The target was a carrier domain-containing protein from Micromonosporaceae.

Target sequence: MDNAFDESTGYAIIAAMAPHPLPRIGAETHLRDDLMFDSIRLIELAIALERQFLLPSLDLNESTDLTTAGDVLNLVRQQLKTGGGA

Starting nanobody, numbered sequentially along the chain: QVQLVESGGALVQPGGSLRLSCAASGFTASGSAMSWYRQAPGKEREWVAAILLGSGITSYEDSVKGRFTISRDDARNTVYLQMNSLKPEDTAVYYCARTEFRDGETYYYWGQGTQVTVSS

Predicted complex (target, then binder):
């Protein structure tokens, strides 16, 4: 049985939906400044992540701490800890 | 040796339909995603649609929602973009991309592109 969180799948989703793809994307890559996500595209990213990881709700636009791809996947990891039994 | 090959681009009239194909070979990673981008003359490449190969979840850029459908055929390792109700603004070279995560980073693989022209 696969573990609750597969970080590589999370990065693949961010990269597949990136408005402006980069040669490399890692934890330090900025969603808005490097990949050019805007508020609408972050909503779409959140929906994809919610569906992929069976999360109740992600809000990628309300937190000032969500700057990088790593920040987003850390939030996903934290949400899986509280909702992993669902 | 990884490879992506797009096909299906053509000249069509406004309101017409096309189906693009992106055949992938040589990829061993699972959990990857495939996406379509397009680039019109004098413009930057823009994201169009994506499909997650594990879950089948799809996402679309706003201007193509309801008109374009991304899908996959796992047996042929191929991703499709069905384009309906085509408009002149859809004229572009369409590229498929596949993402692969390795060594802590995500990499893109790109096809050569296929030209779609929507002209009256």
């Amino acid at each position: 049985m696969d573990n609750a969180f597969d970080e590589s799948t999370g990065y693949a989703i961010i990269a597949a939906m990136a408005p402006h793809p980069l040669p490399r994307i890692g934890a330090e890559t900025h969603l808005r400044d490097d990949l050019m996500f805007d508020s609408i595209r972050l909503i779409e990213l959140a929906i994809a992540l919610e569906r992929q990881f069976l999360l109740p709700s992600l809000d990628l636009n309300e937190s000032t701490d969500l700057t990088t791809a790593g920040d987003v996947l850390n939030l996903v990891r934290q949400q899986l800890k509280t909702g992993g039994g669902a | 040796q990884v490879q992506l090959v797009e096909s299906g681009g053509a000249l069509v009239q406004p309101g017409g339909s096309l189906r693009l194909s992106c055949a992938a070979s040589g990829f061993t990673a699972s959990g990857s995603a495939m996406s379509w981008y397009r680039q019109a003359p004098g413009k930057e490449r823009e994201w169009v649609a994506a499909i997650l190969l594990g879950s089948g979840i799809t996402s679309y850029e706003d201007s193509v929602k309801g008109r374009f459908t991304i899908s996959r055929d796992d047996a042929r390792n191929t991703v499709y973009l069905q384009m309906n109700s085509l408009k002149p603004e859809d004229t572009a070279v369409y590229y498929c991309a596949r993402t692969e995560f390795r060594d802590g980073e995500t990499y893109y693989y790109w096809g050569q592109g296929t030209q779609v022209t929507v002209s009256s």

All structures here were computed, and binding outcomes were judged from those predictions rather than measured.

## Trial 1: Three aromatics

In the model, G31->W, A50->Y and Y107->W, one edit in each CDR, appeared to leave the binder worse at binding than the incumbent, here the starting design. Binder A50 had rested against target A16, while G31 had only grazed target T9 and A12, and Y107 target P23. The variant could not be placed reliably. Crowding was a plausible cause, but no single edit could be blamed.

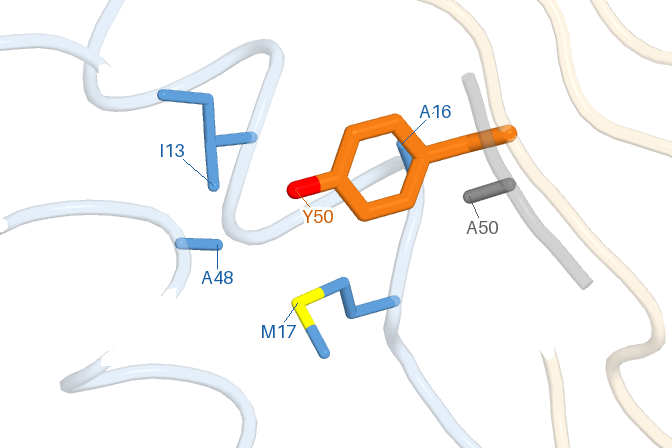
A50->Y, with the old side chain in gray, the new one in orange, and target I13, A16, M17 and A48 in blue. Here and below, any dashes link polar atoms that lie close in one sampled model; the discussion ignores those that don't recur across predictions.

## Trial 2: Redistributing bulk

The predicted effect of G31->Y, L52->G and T106->L was strongly unfavorable for binding. In CDR2, L52 had lain against target I13 and Q52. In CDR3, T106 had touched target A15 and formed a backbone hydrogen bond with I25. Glycine may have left a hydrophobic patch uncovered, though no dependable complex emerged to show it.

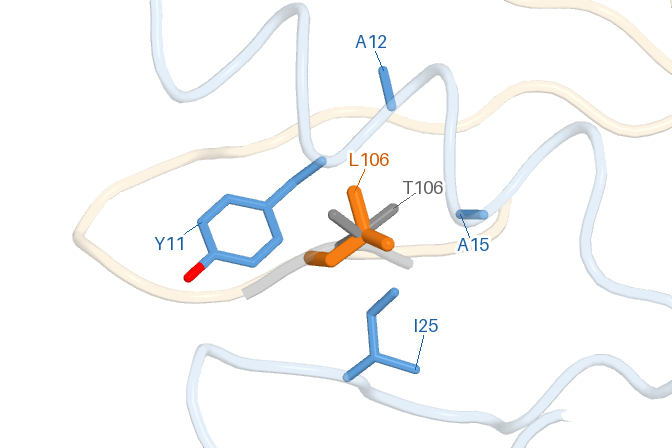
T106->L beside target Y11, A12, A15 and I25.

## Trial 3: Aspartate in CDR1

For the S35->D variant, the computed verdict was a severely impaired binder. S35 had sat just within reach of target A16, and the variant found no convincing pose. A carboxylate there would probably have had to shed water without gaining a charged partner.

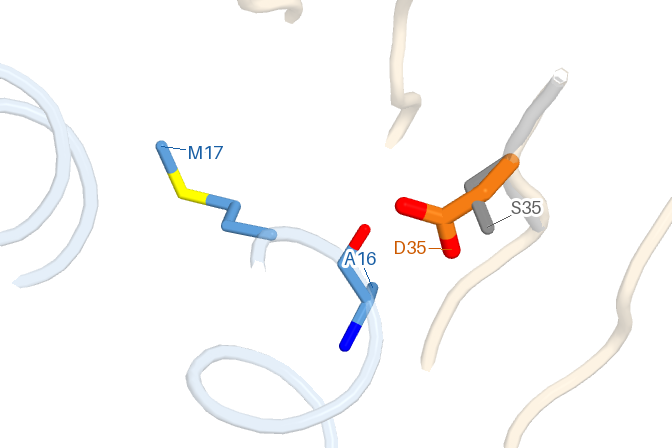
S35->D laid onto the incumbent's pose, near target A16 and M17.

## Trial 4: Three charges

The model suggested that G31->K, S35->R and Y107->E greatly hindered recognition of the target. All three original residues had made only glancing contacts, and the new pose was uncertain. The result fitted the idea that the space by target A16 suited a small, neutral residue at binder position 35, although arginine was not tested alone.

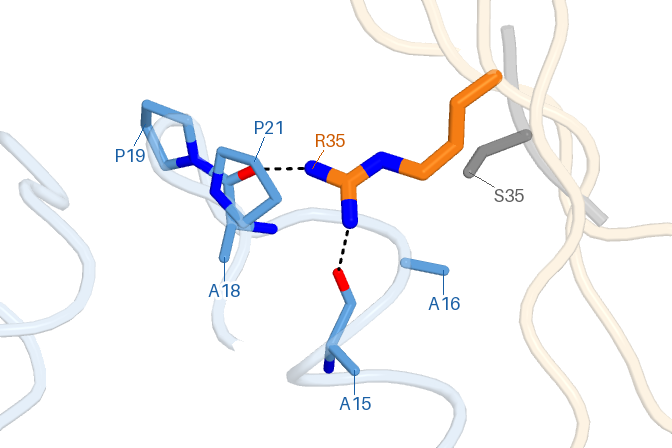
S35->R with target A15, A16, A18, P19 and P21.

## Trial 5: Polar swaps in two loops

With S59->D, Y107->K and Y108->H, the binder was predicted to bind more weakly than the incumbent. In CDR2, D59 still touched target M17. In CDR3, H108 kept the tyrosine's hydrogen bond to the target A15 backbone and added others to L22 and P23, but no longer packed against L22 or I25. Binder K107 came close to target R24, so repulsion between positive charges may have contributed.

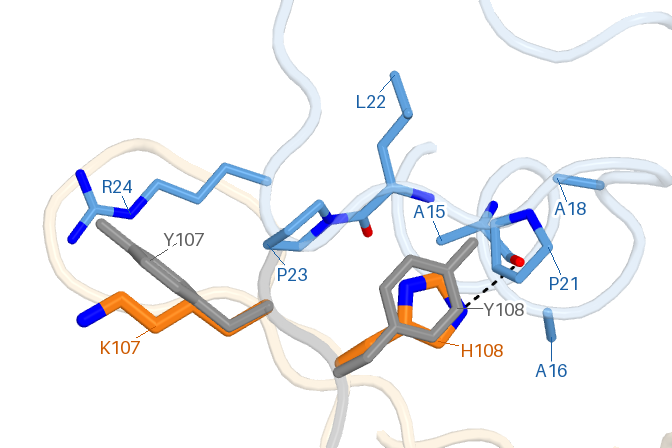
Y108->H and Y107->K near target A15, P21, L22, P23 and R24.

## Trial 6: Tryptophan at 108

Grafting Y108->W onto the incumbent loosened its predicted grip on the target. Y108 had nestled among target A15, P21, L22 and I25 while hydrogen-bonding to the A15 backbone. The larger indole may not have fitted between that helix and loop, but the modelled complex was too uncertain to confirm this.

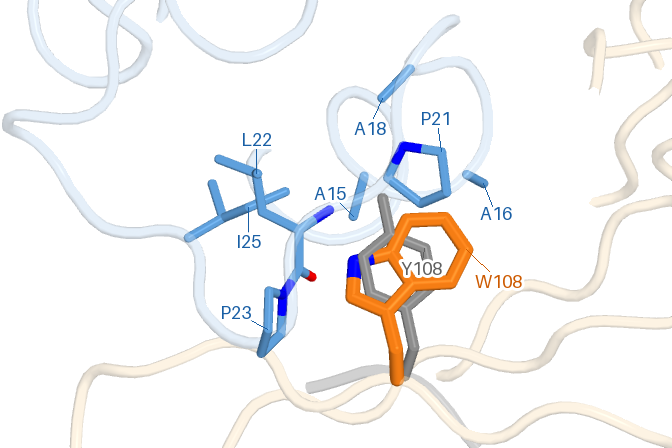
Y108->W among target A15, P21, L22, P23 and I25.

## Trial 7: Isoleucine at 106

In the model, T106->I left the binder no better or worse at binding. The isoleucine spread across target Y11, A12, A15 and I25, while the backbone hydrogen bond with I25 disappeared. Added nonpolar contact seemed to balance the lost bond, and the edit was not kept.

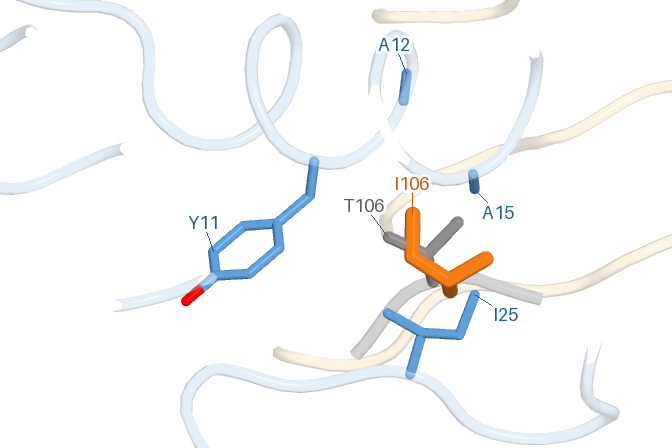
T106->I with target Y11, A12, A15 and I25.

## Trial 8: Reshaping CDR3

The computed effect of F101->Q, T106->W and Y108->M was neutral for binding. Q101 gave up the phenylalanine's contacts with target S8 and Y11, but W106 reached both. M108 lay against target A15 and P23, pairing backbones with the latter. Elsewhere, binder E105 lost its salt bridge to target R24. Gains and losses apparently cancelled, and the incumbent stayed.

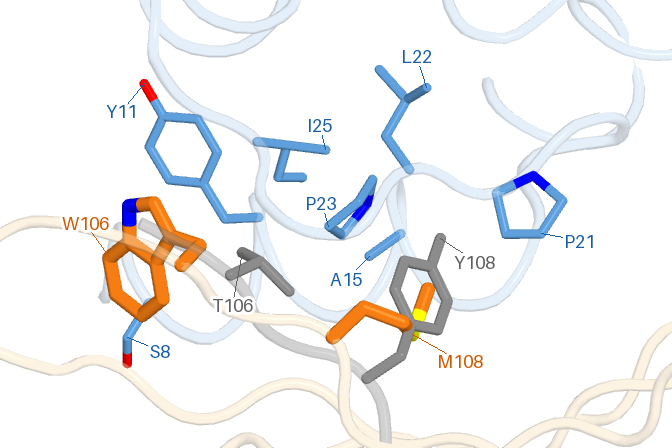
Y108->M and T106->W near target S8, Y11, A15, P23 and I25.

## Trial 9: A hydroxyl at 101

For F101->Y, the predicted verdict was an equivalent binder. Both rings leaned on target S8 and Y11, suggesting that the aromatic surface did the work and the hydroxyl added little. Phenylalanine was retained.

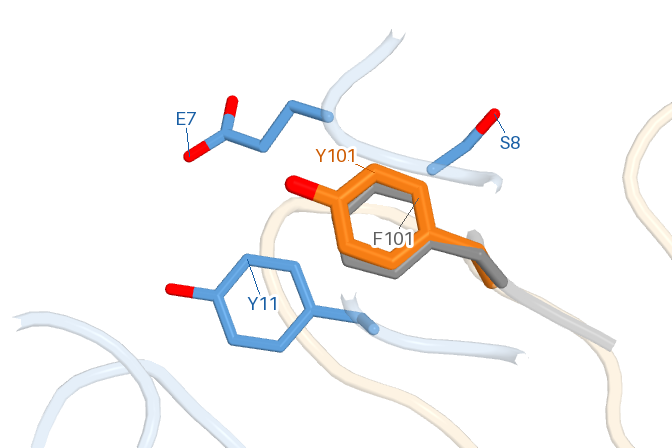
F101->Y beside target E7, S8 and Y11.

## Trial 10: Isoleucine at 50

The model suggested that A50->I hindered recognition of the target. I50 touched target M17 as well as A16, and contacts shifted elsewhere: binder Y37 gained a hydrogen bond to the target backbone while T99 lost one. As with tyrosine at this position, extra bulk may have disturbed how the target helix sat against the binder.

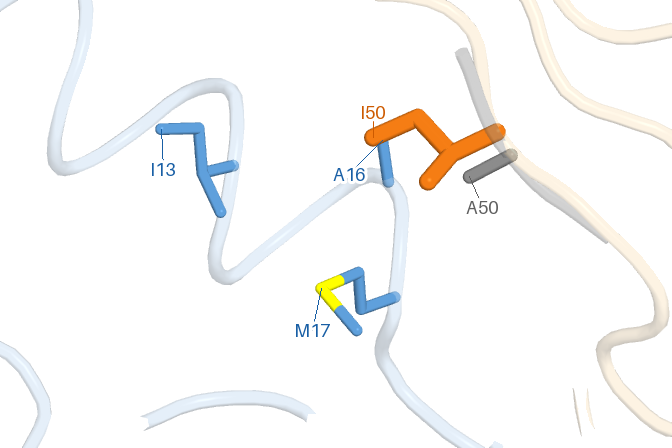
A50->I next to target I13, A16 and M17.

## Trial 11: Valine at 57

With I57->V, the binder was predicted to bind more strongly than the incumbent, and it took over that role. This CDR2 residue kept its contact with target R51 and released Q52. Binder S35 settled against target A16, while T99 lost its hydrogen bond to the target A12 backbone. Trimming one carbon may have let the surfaces seat more comfortably.

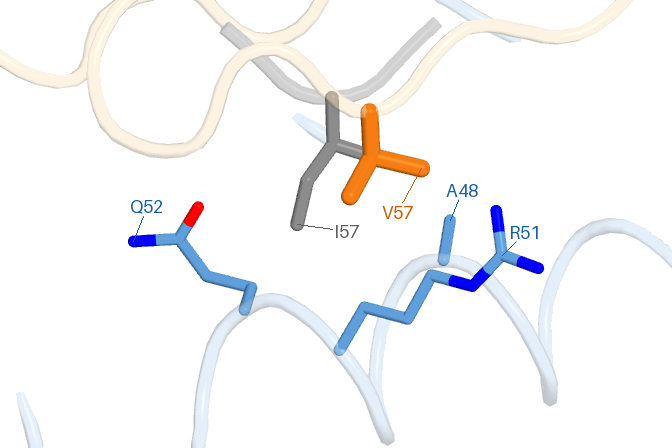
I57->V with target A48, R51 and Q52.

## Trial 12: Aspartate at 106

Grafting T106->D onto the new incumbent sharply loosened its predicted grip. T106 had paired its backbone with target I25, whereas the variant yielded no trustworthy pose. Since isoleucine had been tolerated here, the likely problem was a charge amid the largely nonpolar target residues Y11, A15 and I25.

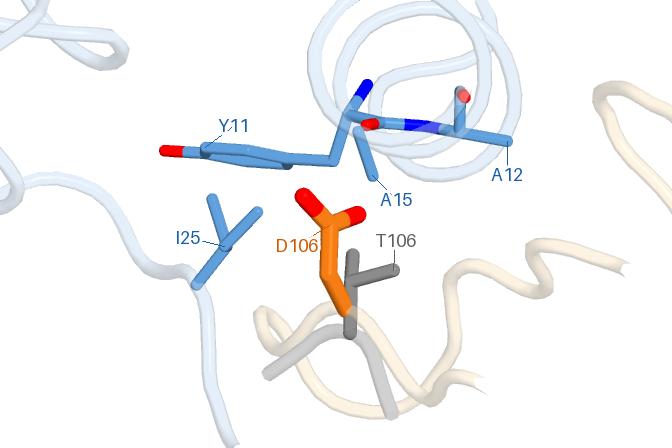
T106->D laid onto the incumbent's pose, near target Y11, A12, A15 and I25.

## Trial 13: A small swap in each CDR

In the model, A29->S, L52->I and T99->V appeared to make the binder better at binding, and all three were carried forward. Position 29 made no lasting contact before or after. I52 stayed on target I13 but left Q52. In CDR3, V99 covered target A12, A15 and A16, where threonine had reached only A15. Replacing a hydroxyl with a methyl plausibly suited this alanine-rich face, though the edits were not separated.

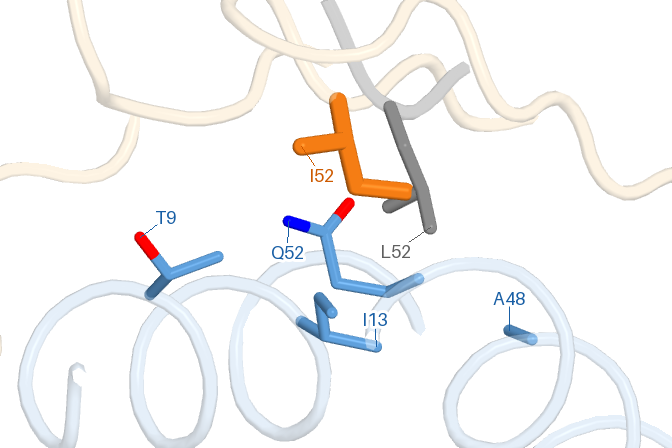
L52->I among target T9, I13, A48 and Q52.

## Trial 14: Aspartate at 108

The predicted effect of Y108->D was favorable for binding, and the variant became the incumbent. The tyrosine's hydrogen bond to target A15 and its broad packing were gone. Instead, D108 rested against target P23 and formed a backbone-to-backbone hydrogen bond with it. A shorter side chain may have let CDR3 lie closer to the target loop, but the contacts did not fully explain the gain, since H108 and M108 had made the same bond.

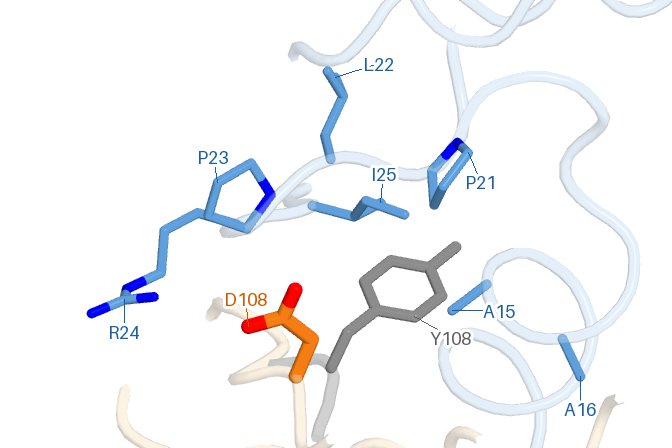
Y108->D near target A15, P21, L22, P23, R24 and I25.

## Trial 15: Three nonpolar swaps

For V57->I, V99->A and F101->L, the computed verdict was a heavily impaired binder. I57 traded target A48 for Q52, A99 lost target A15, and L101 kept only S8 of target E7, S8 and Y11. Binder T106 also lost its contact with target Y11 and a hydrogen bond to I25. Thinner CDR3 packing probably compounded the return to isoleucine at 57.

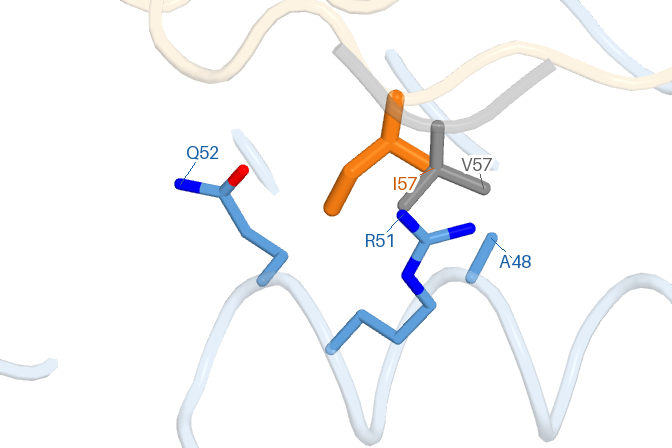
V57->I beside target A48, R51 and Q52.

## Trial 16: Three branched side chains

The model suggested that S55->T, V57->I and V99->T hindered recognition of the target. In CDR2, T55 hydrogen-bonded to target Q52, which serine had only brushed, and I57 again traded target A48 for Q52. T99 touched target A12 and A15 as valine had, but with a more polar surface. The new bond apparently could not offset the two reversions.

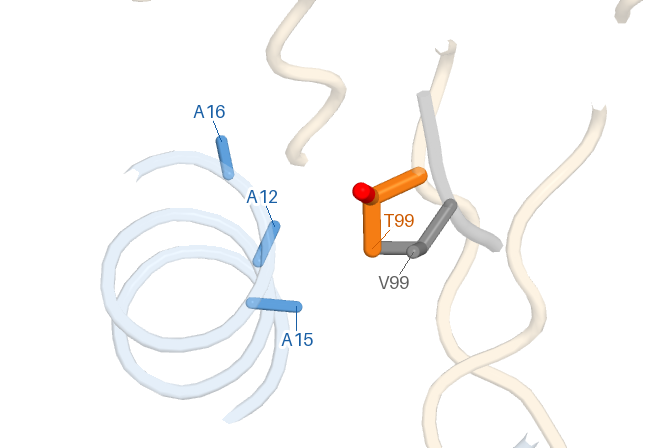
V99->T with target A12, A15 and A16.

## The resulting design

The best design was the trial 14 variant, carrying A29->S, L52->I, I57->V, T99->V and Y108->D. It was predicted to bind far better than the start, with a confidently modelled interface.

Final sequence: QVQLVESGGALVQPGGSLRLSCAASGFTSSGSAMSWYRQAPGKEREWVAAIILGSGVTSYEDSVKGRFTISRDDARNTVYLQMNSLKPEDTAVYYCARVEFRDGETYDYWGQGTQVTVSS

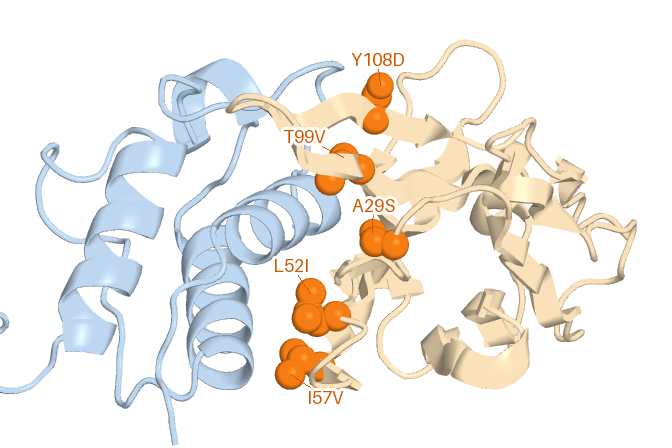
The whole final complex, with the target in pale blue, the binder in pale orange and side chains that differ from the start as orange spheres.

## What this target wants

The predictions favored compact, uncharged side chains against the target helices. Binder S35 and A50 met target A16, V99 met A12 and A15, I52 met I13, and V57 met A48 and R51. Binder position 101 accepted either phenylalanine or tyrosine over target S8 and Y11.

Along the target loop, the favored design paired backbones, joining binder T106 to target I25 and binder D108 to target P23. Position 106 also tolerated isoleucine. Of the retained edits, only valine at 57 and aspartate at 108 were shown to improve predicted binding on their own.

Framework residues that were never varied completed the interface. Binder Y37 and W110 lay against target P21, W47 covered target M17 and R41, and K65 formed a salt bridge with target E44.

The predictions argued against charge at binder positions 35 and 106, extra bulk at 50 and tryptophan at 108. Less certainly, because those edits came in groups, they disfavored shrinking 52 or 99 and placing a positive charge near target R24. Overall, they favored side chains sized to the available space over those that simply touched more of the target.